Editing a minibinder against a phage protein

The target is a phage protein with this sequence: MQIDFNKLEKAMTIGIILCALRSKKKIKQYVGLERLPDLIQVLDELQMDTTFEDREEALISLINKLIDDLLEKDKE

The starting binder has this sequence: MSKAERLDRIWLEALLKILQIQQRWTKGLISGYEAKLKATSSKSKRAAYKGMIKGLKGLLKTIEEIIADVEAAL

A model of the two together, with the target as the first chain:
Amino acid sequence: MQIDFNKLEKAMTIGIILCALRSKKKIKQYVGLERLPDLIQVLDELQMDTTFEDREEALISLINKLIDDLLEKDKE
Amino acid sequence: MSKAERLDRIWLEALLKILQIQQRWTKGLISGYEAKLKATSSKSKRAAYKGMIKGLKGLLKTIEEIIADVEAAL
């Protein structure tokens, strides 16, 4: 069964992963130039369209979706 | 400026914009949890909000370090 993250959950997950990579050198190894303009556009739209409460909810939702899926998927 | 240097600058500027959005969101989350902390007398909620604030401040520090790394290269 596929985990279904909304855009805001995905955007916050990206921010967390960038922090885990910790350096521009490592980030450059995984993130190509061609995708950045589209990513910025999505983040700008999210920034205009979401509130603190939306972002808090997304943070909580993304970790719980991952935990729930992992617990269900390890039976296969 | 070489083609490789121009592409690298474009990449760094785009990454900086992404990081600045994430920085703003993290600062907003910290401010929101600080407001929640001030508004509640519940011991369990206060402990949870303090933990969240501490974690978010750590994340913010990392974001700001990466921003500084990028800015130094621009």

Every structure and outcome here is a model's prediction, and no binding has been measured.

The first design changes T to F at position 62, in the binder's second helix, and is far inferior by the score to the starting sequence, our baseline. T62 rests against target C19. With phenylalanine the model cannot place the binder reliably, perhaps because the ring needs more room than this spot offers.

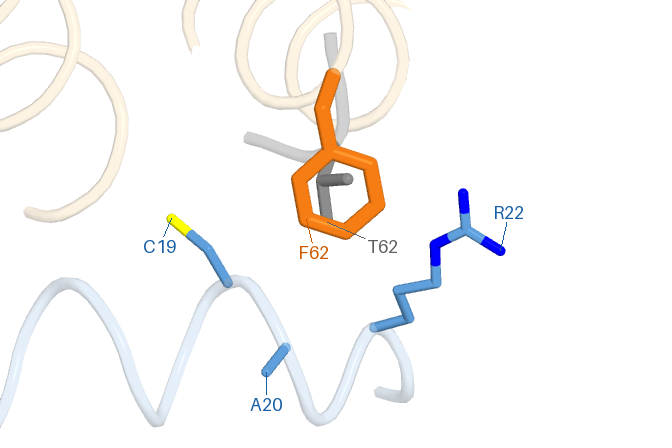
T to F at binder position 62, with the old side chain in gray, the new one in orange, and target C19, A20 and R22 in blue. Dashes in these pictures mark polar contacts in a single prediction; the text counts only contacts that most of the models share.

Changing T to M at position 62 is predicted to be damaging, though less severely. Again no reliable complex emerges. Methionine is more flexible than phenylalanine but still larger than threonine, which suggests limited space beside target C19. The baseline keeps T62.

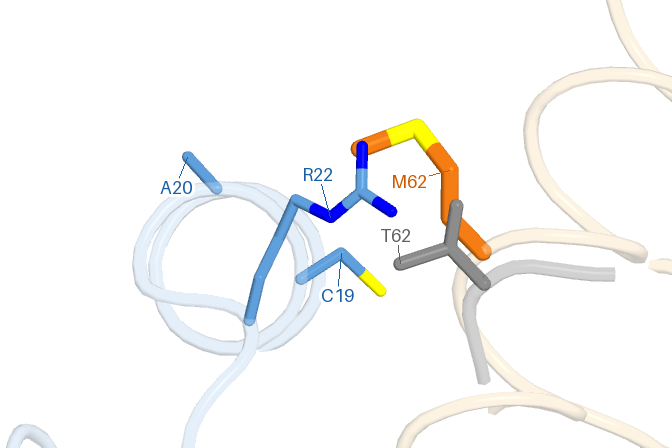
T to M at binder position 62, near target C19, A20 and R22.

With L to Y at position 29, in the first helix, predicted affinity decreases sharply. L29 lies against target F52, R55 and E56. The tyrosine design has no trustworthy placement, so crowding by the longer, rigid side chain is only a possible cause. Leucine stays.

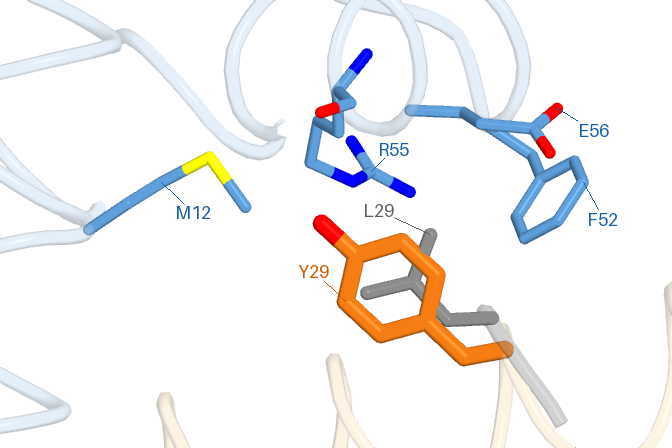
L to Y at binder position 29, with target M12, F52, R55 and E56.

W to I at position 11, in the first helix, makes the design far less likely to bind, by the model. W11 nestles among target K24, I27, K28, L33 and L36 and hydrogen bonds to the backbone of target V31. Isoleucine has neither the broad ring nor its NH donor, which may explain why the binder's placement becomes uncertain. The edit is dropped.

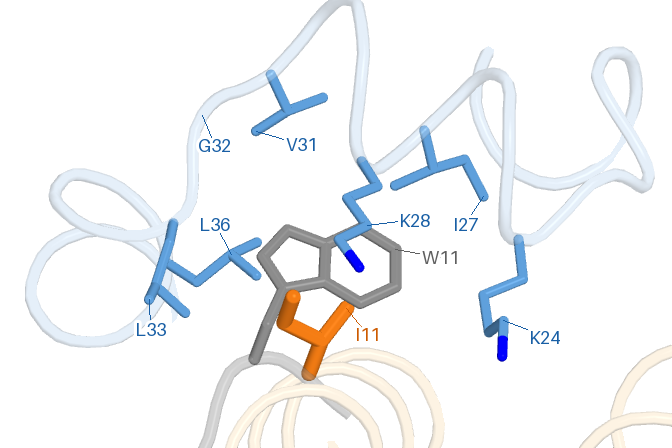
W to I at binder position 11, among target K24, I27, K28, V31, L33 and L36.

R to H at position 24, also in the first helix, leaves predicted affinity about level. Arginine hydrogen bonds to target Q47, whereas histidine simply leans on it. Binder W25 gains a hydrogen bond to that glutamine, possibly compensating. The baseline is unchanged.

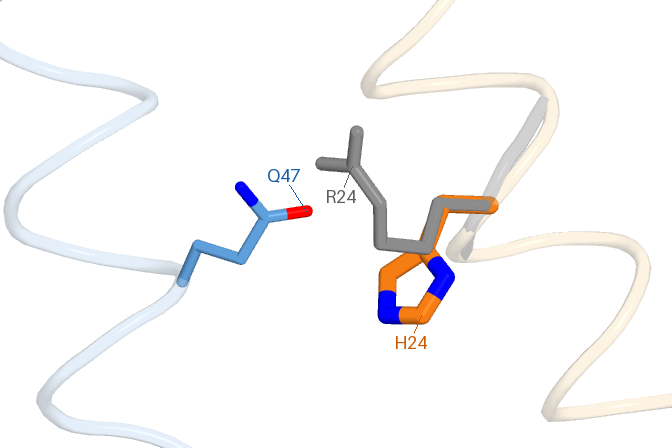
R to H at binder position 24, beside target Q47.

The design with W to D at position 11 is far inferior by the score and is set aside. It yields no dependable complex. Aspartate would put a small, charged group beside target I27, L33 and L36. Since isoleucine also fares badly, the site seems to need tryptophan's size or hydrogen bond as well as hydrophobicity.

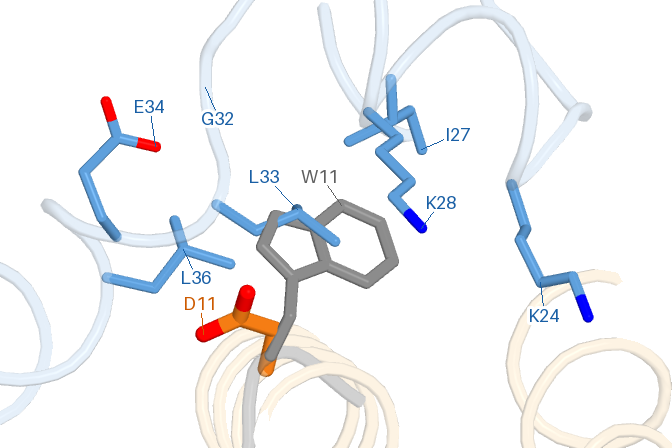
W to D at binder position 11, among target K24, I27, K28, L33 and L36.

Q to V at position 22, in the first helix, is predicted to be very damaging. Q22 touches target G15 and hydrogen bonds to the backbone of target A11. Valine is shorter, cannot make that side-chain bond and is less suited to a helix, though the model offers no reliable arrangement in which to check these explanations. The baseline stands.

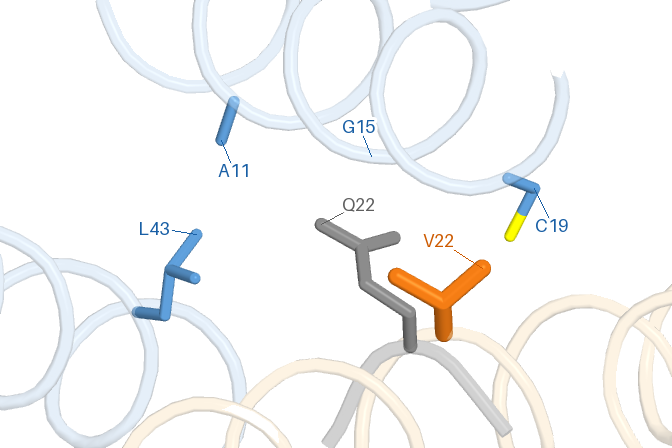
Q to V at binder position 22, facing target A11, G15, C19 and L43.

The next design combines Q to Y at position 22 with L to I at position 59, and predicted affinity increases greatly. Y22 keeps the bond to the target A11 backbone and the contact with G15, while adding packing against target A11, L18 and L43. In the second helix, I59 only grazes target C19, where leucine sat snugly. A ring that fills the space beside small target residues while still donating a hydrogen bond is a plausible explanation, but neither edit is tested alone. Both enter the baseline.

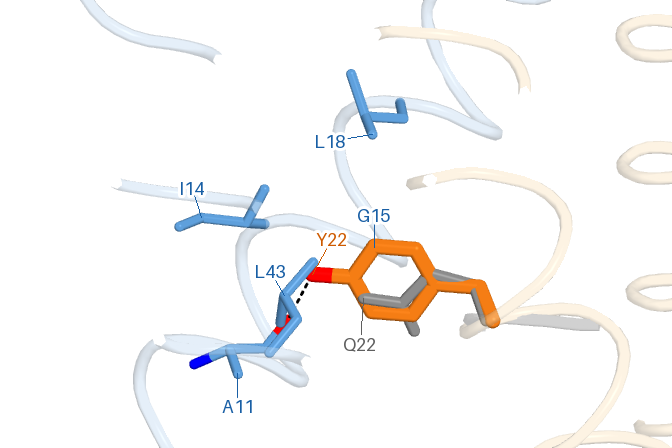
Q to Y at binder position 22, facing target A11, I14, G15, L18 and L43.

A to G at position 14, in the first helix, is superior by the score and is carried forward. Alanine contacts target L36, while glycine scarcely reaches target L36 and I40. Elsewhere, binder W11 meets target G32, binder L12 meets target K24, and binder D69 trades a hydrogen bond to that lysine's backbone for a salt bridge. Binder I18 loses target L36. Glycine usually destabilizes helices, so the gain may come from the interface settling differently; the local contacts do not explain it.

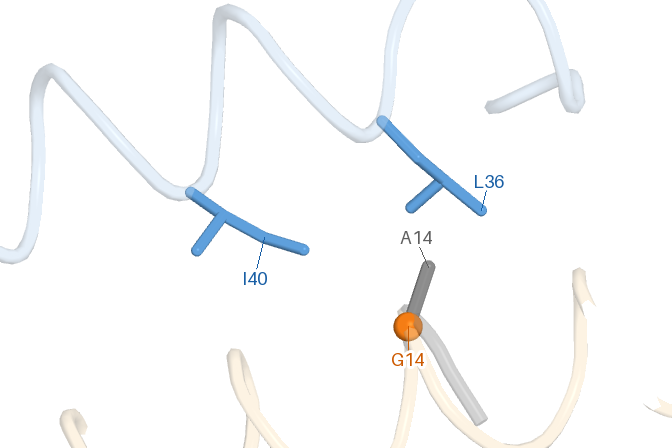
A to G at binder position 14, near target L36 and I40.

W to L at position 25, in the first helix, is predicted to be advantageous and joins the baseline. Tryptophan touches target L8, A11, L46, Q47 and R55, and leucine retains only Q47 and R55. However, binder Y33 now reaches target F52, and binder M52 reaches target L59. A smaller side chain may let the neighbouring surfaces close together.

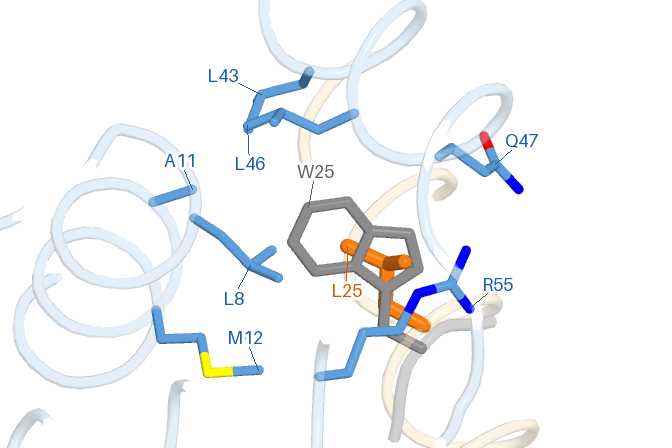
W to L at binder position 25, with target L8, A11, L46, Q47 and R55.

With L to Y at position 25, the design is less likely to bind, by the model. Tyrosine adds contact with target M12 and a hydrogen bond to the target L43 backbone, but binder M52 leaves target L59 and binder I21 leaves target Q47. As with tryptophan, a large ring seems to gain local contacts at the expense of fit elsewhere. L25 remains.

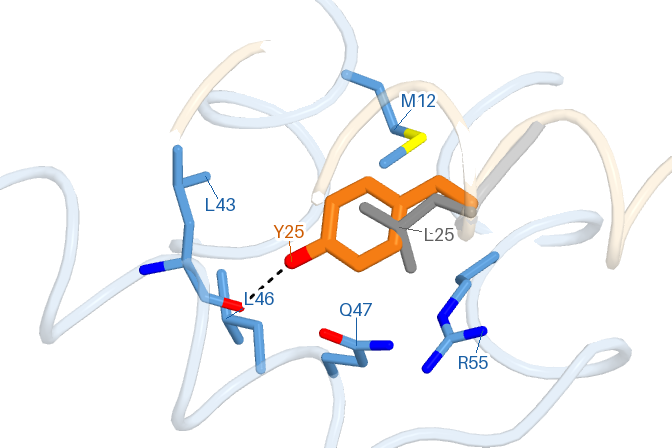
L to Y at binder position 25, with target M12, L43, L46, Q47 and R55.

R to Q at position 24 is predicted to be tolerated, with no gain to carry forward. Glutamine hardly meets target Q47, giving up arginine's hydrogen bond and packing there. Together with the histidine design, this suggests that the bond contributes little.

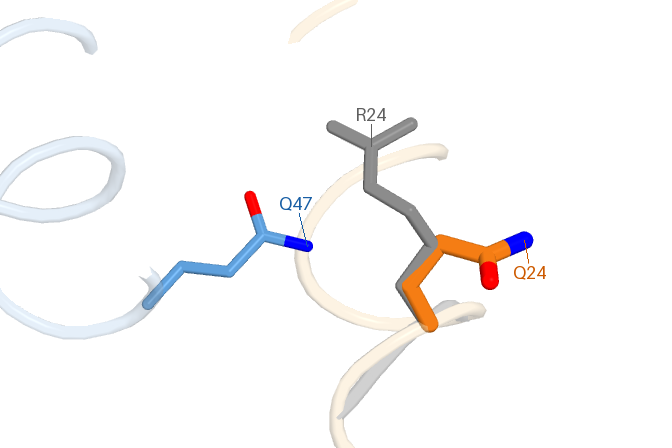
R to Q at binder position 24, beside target Q47.

I to Y at position 66, in the second helix, is about equal to the baseline by the score. Isoleucine contacts target R22 and I27; tyrosine spreads across target L18, C19, R22 and S23 and bonds to the S23 backbone. Meanwhile, binder W11 shifts its hydrogen bond from the backbone of target V31 to that of K24, and binder I10 loses target L33. Gains and losses may cancel, and I66 stays.

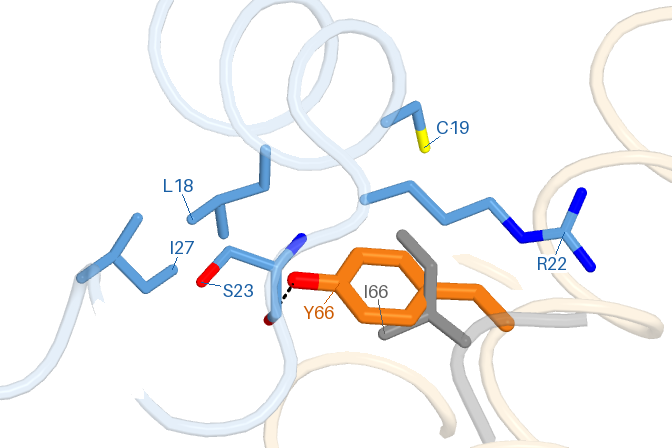
I to Y at binder position 66, near target L18, C19, R22, S23 and I27.

Pairing L to K at position 15 with K to T at position 36, both in the first helix, greatly decreases predicted affinity. No convincing complex is found. The first edit puts a charge where leucine meets hydrophobic target I27, and the second removes the lysine that lies on target F52 and pairs with target E56. Either or both could be responsible, and neither is kept.

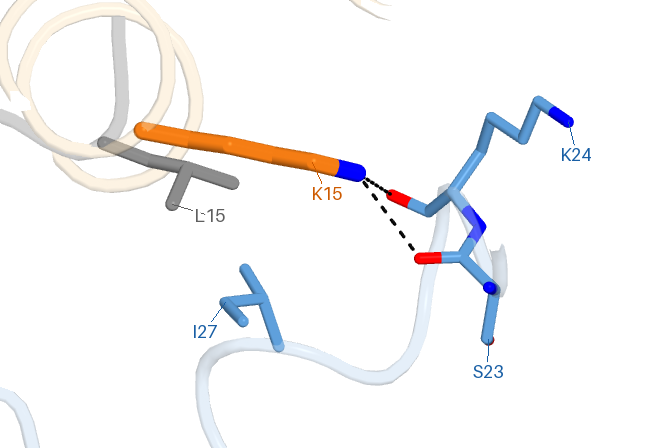
L to K at binder position 15, near target S23, K24 and I27.

G to S at position 28, in the first helix, leaves the design about as likely to bind, by the model. Glycine only brushes target F52, while serine hydrogen bonds to target R55. A new polar bond may merely repay the cost of displacing water. The baseline keeps glycine.

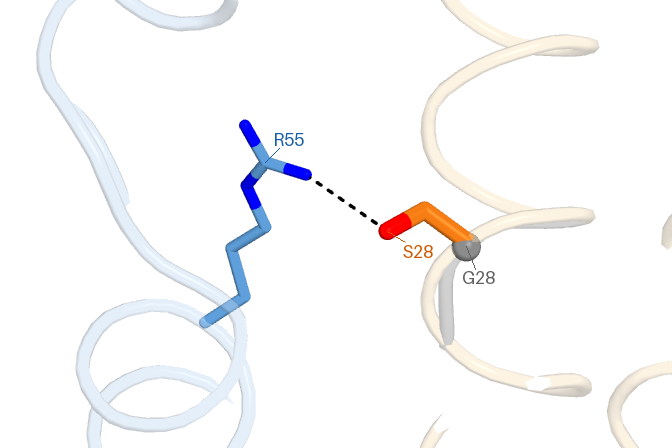
G to S at binder position 28, beside target R55.

G to M at position 32 together with T to G at position 62 is far inferior by the score. In the first helix, M32 settles against target F52 and E56, where glycine only skimmed F52. G62 largely gives up threonine's contacts with target C19 and R22, and binder I21 and L25 both lose target Q47. Methionine may wedge the surfaces apart, or glycine may leave a gap and loosen the second helix. The effects cannot be separated, and both edits are discarded.

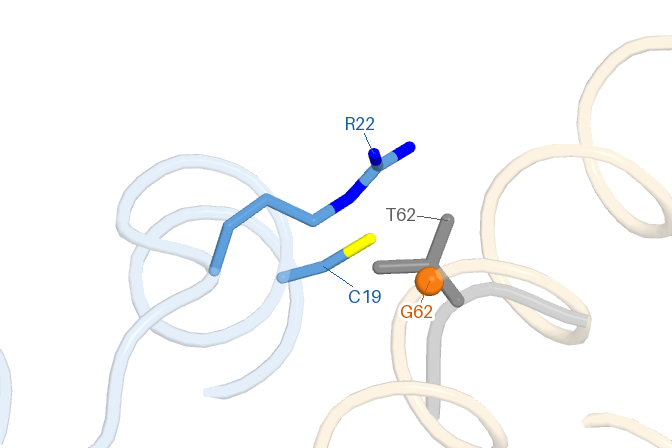
T to G at binder position 62, near target C19 and R22.

R to K at position 24 with K to L at position 36 is predicted to be tolerated, without displacing the baseline. Binder K24 still touches target Q47, and binder L36 still touches target F52. The hydrogen bond to target Q47 disappears, as do the salt bridge and the binder Y33 hydrogen bond to target E56. These polar links appear dispensable here, perhaps because the packing persists.

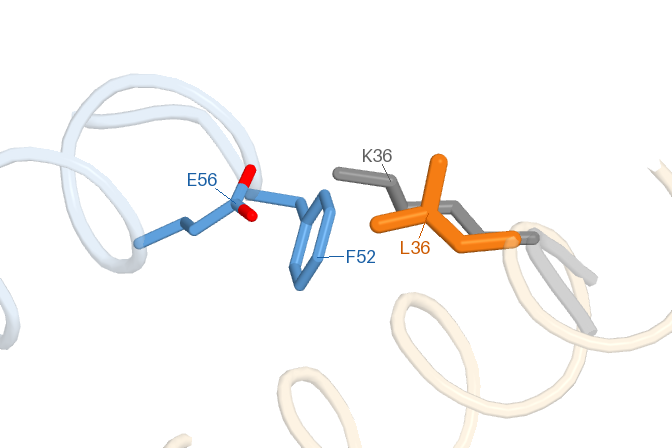
K to L at binder position 36, near target F52 and E56.

After I to M at position 63, in the second helix, predicted affinity is essentially unchanged. Both side chains rest on target C19, suggesting that either hydrophobic shape serves. Isoleucine is retained.

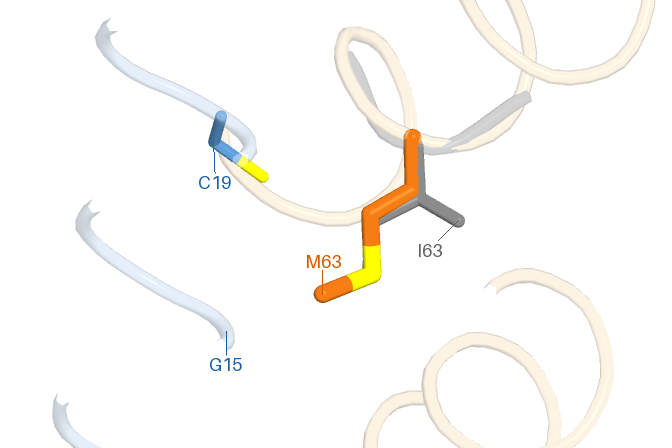
I to M at binder position 63, near target G15 and C19.

The best design overall is far superior to the start by the score, and its interface is modelled with confidence. It carries A to G at position 14, Q to Y at position 22, W to L at position 25 and L to I at position 59.

Its sequence is: MSKAERLDRIWLEGLLKILQIYQRLTKGLISGYEAKLKATSSKSKRAAYKGMIKGLKGILKTIEEIIADVEAAL

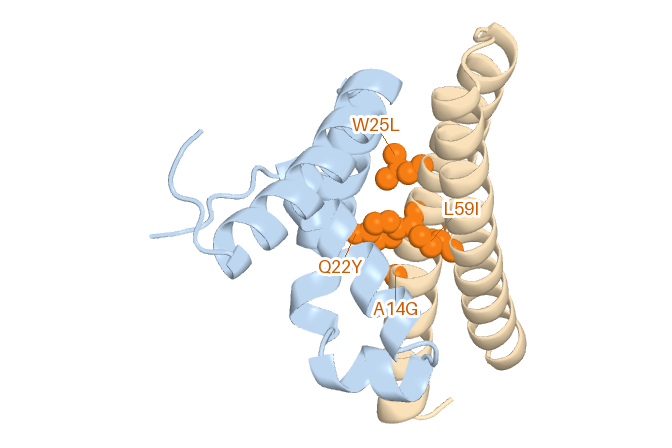
The whole final complex, with the target in pale blue, the binder in pale orange, and side chains that differ from the start as orange spheres.

Against this target, the predictions favor an interface carried mainly by the binder's first helix. They favor tryptophan at position 11, against target I27, L33 and L36, and a long hydrogen bond donor at position 22 that reaches the target A11 backbone. Tyrosine fills that role in the best design, alongside isoleucine at position 59. Leucine is preferred at positions 25 and 29, near target R55, and glycine at position 14. On the second helix, a modest side chain such as threonine suits position 62, beside target C19.

The predictions argue against shrinking binder W11, placing valine at position 22, or adding bulk at positions 25, 29 and 62. A charge at position 15, and methionine at 32 with glycine at 62, are also suspect, though that evidence comes from paired edits. Binder positions 24, 28, 63 and 66 accept the alternatives tried, as position 36 accepts leucine in a paired edit. Overall, the predictions favor side chains sized to let the whole interface fit, and extra contacts or hydrogen bonds alone do not ensure a gain.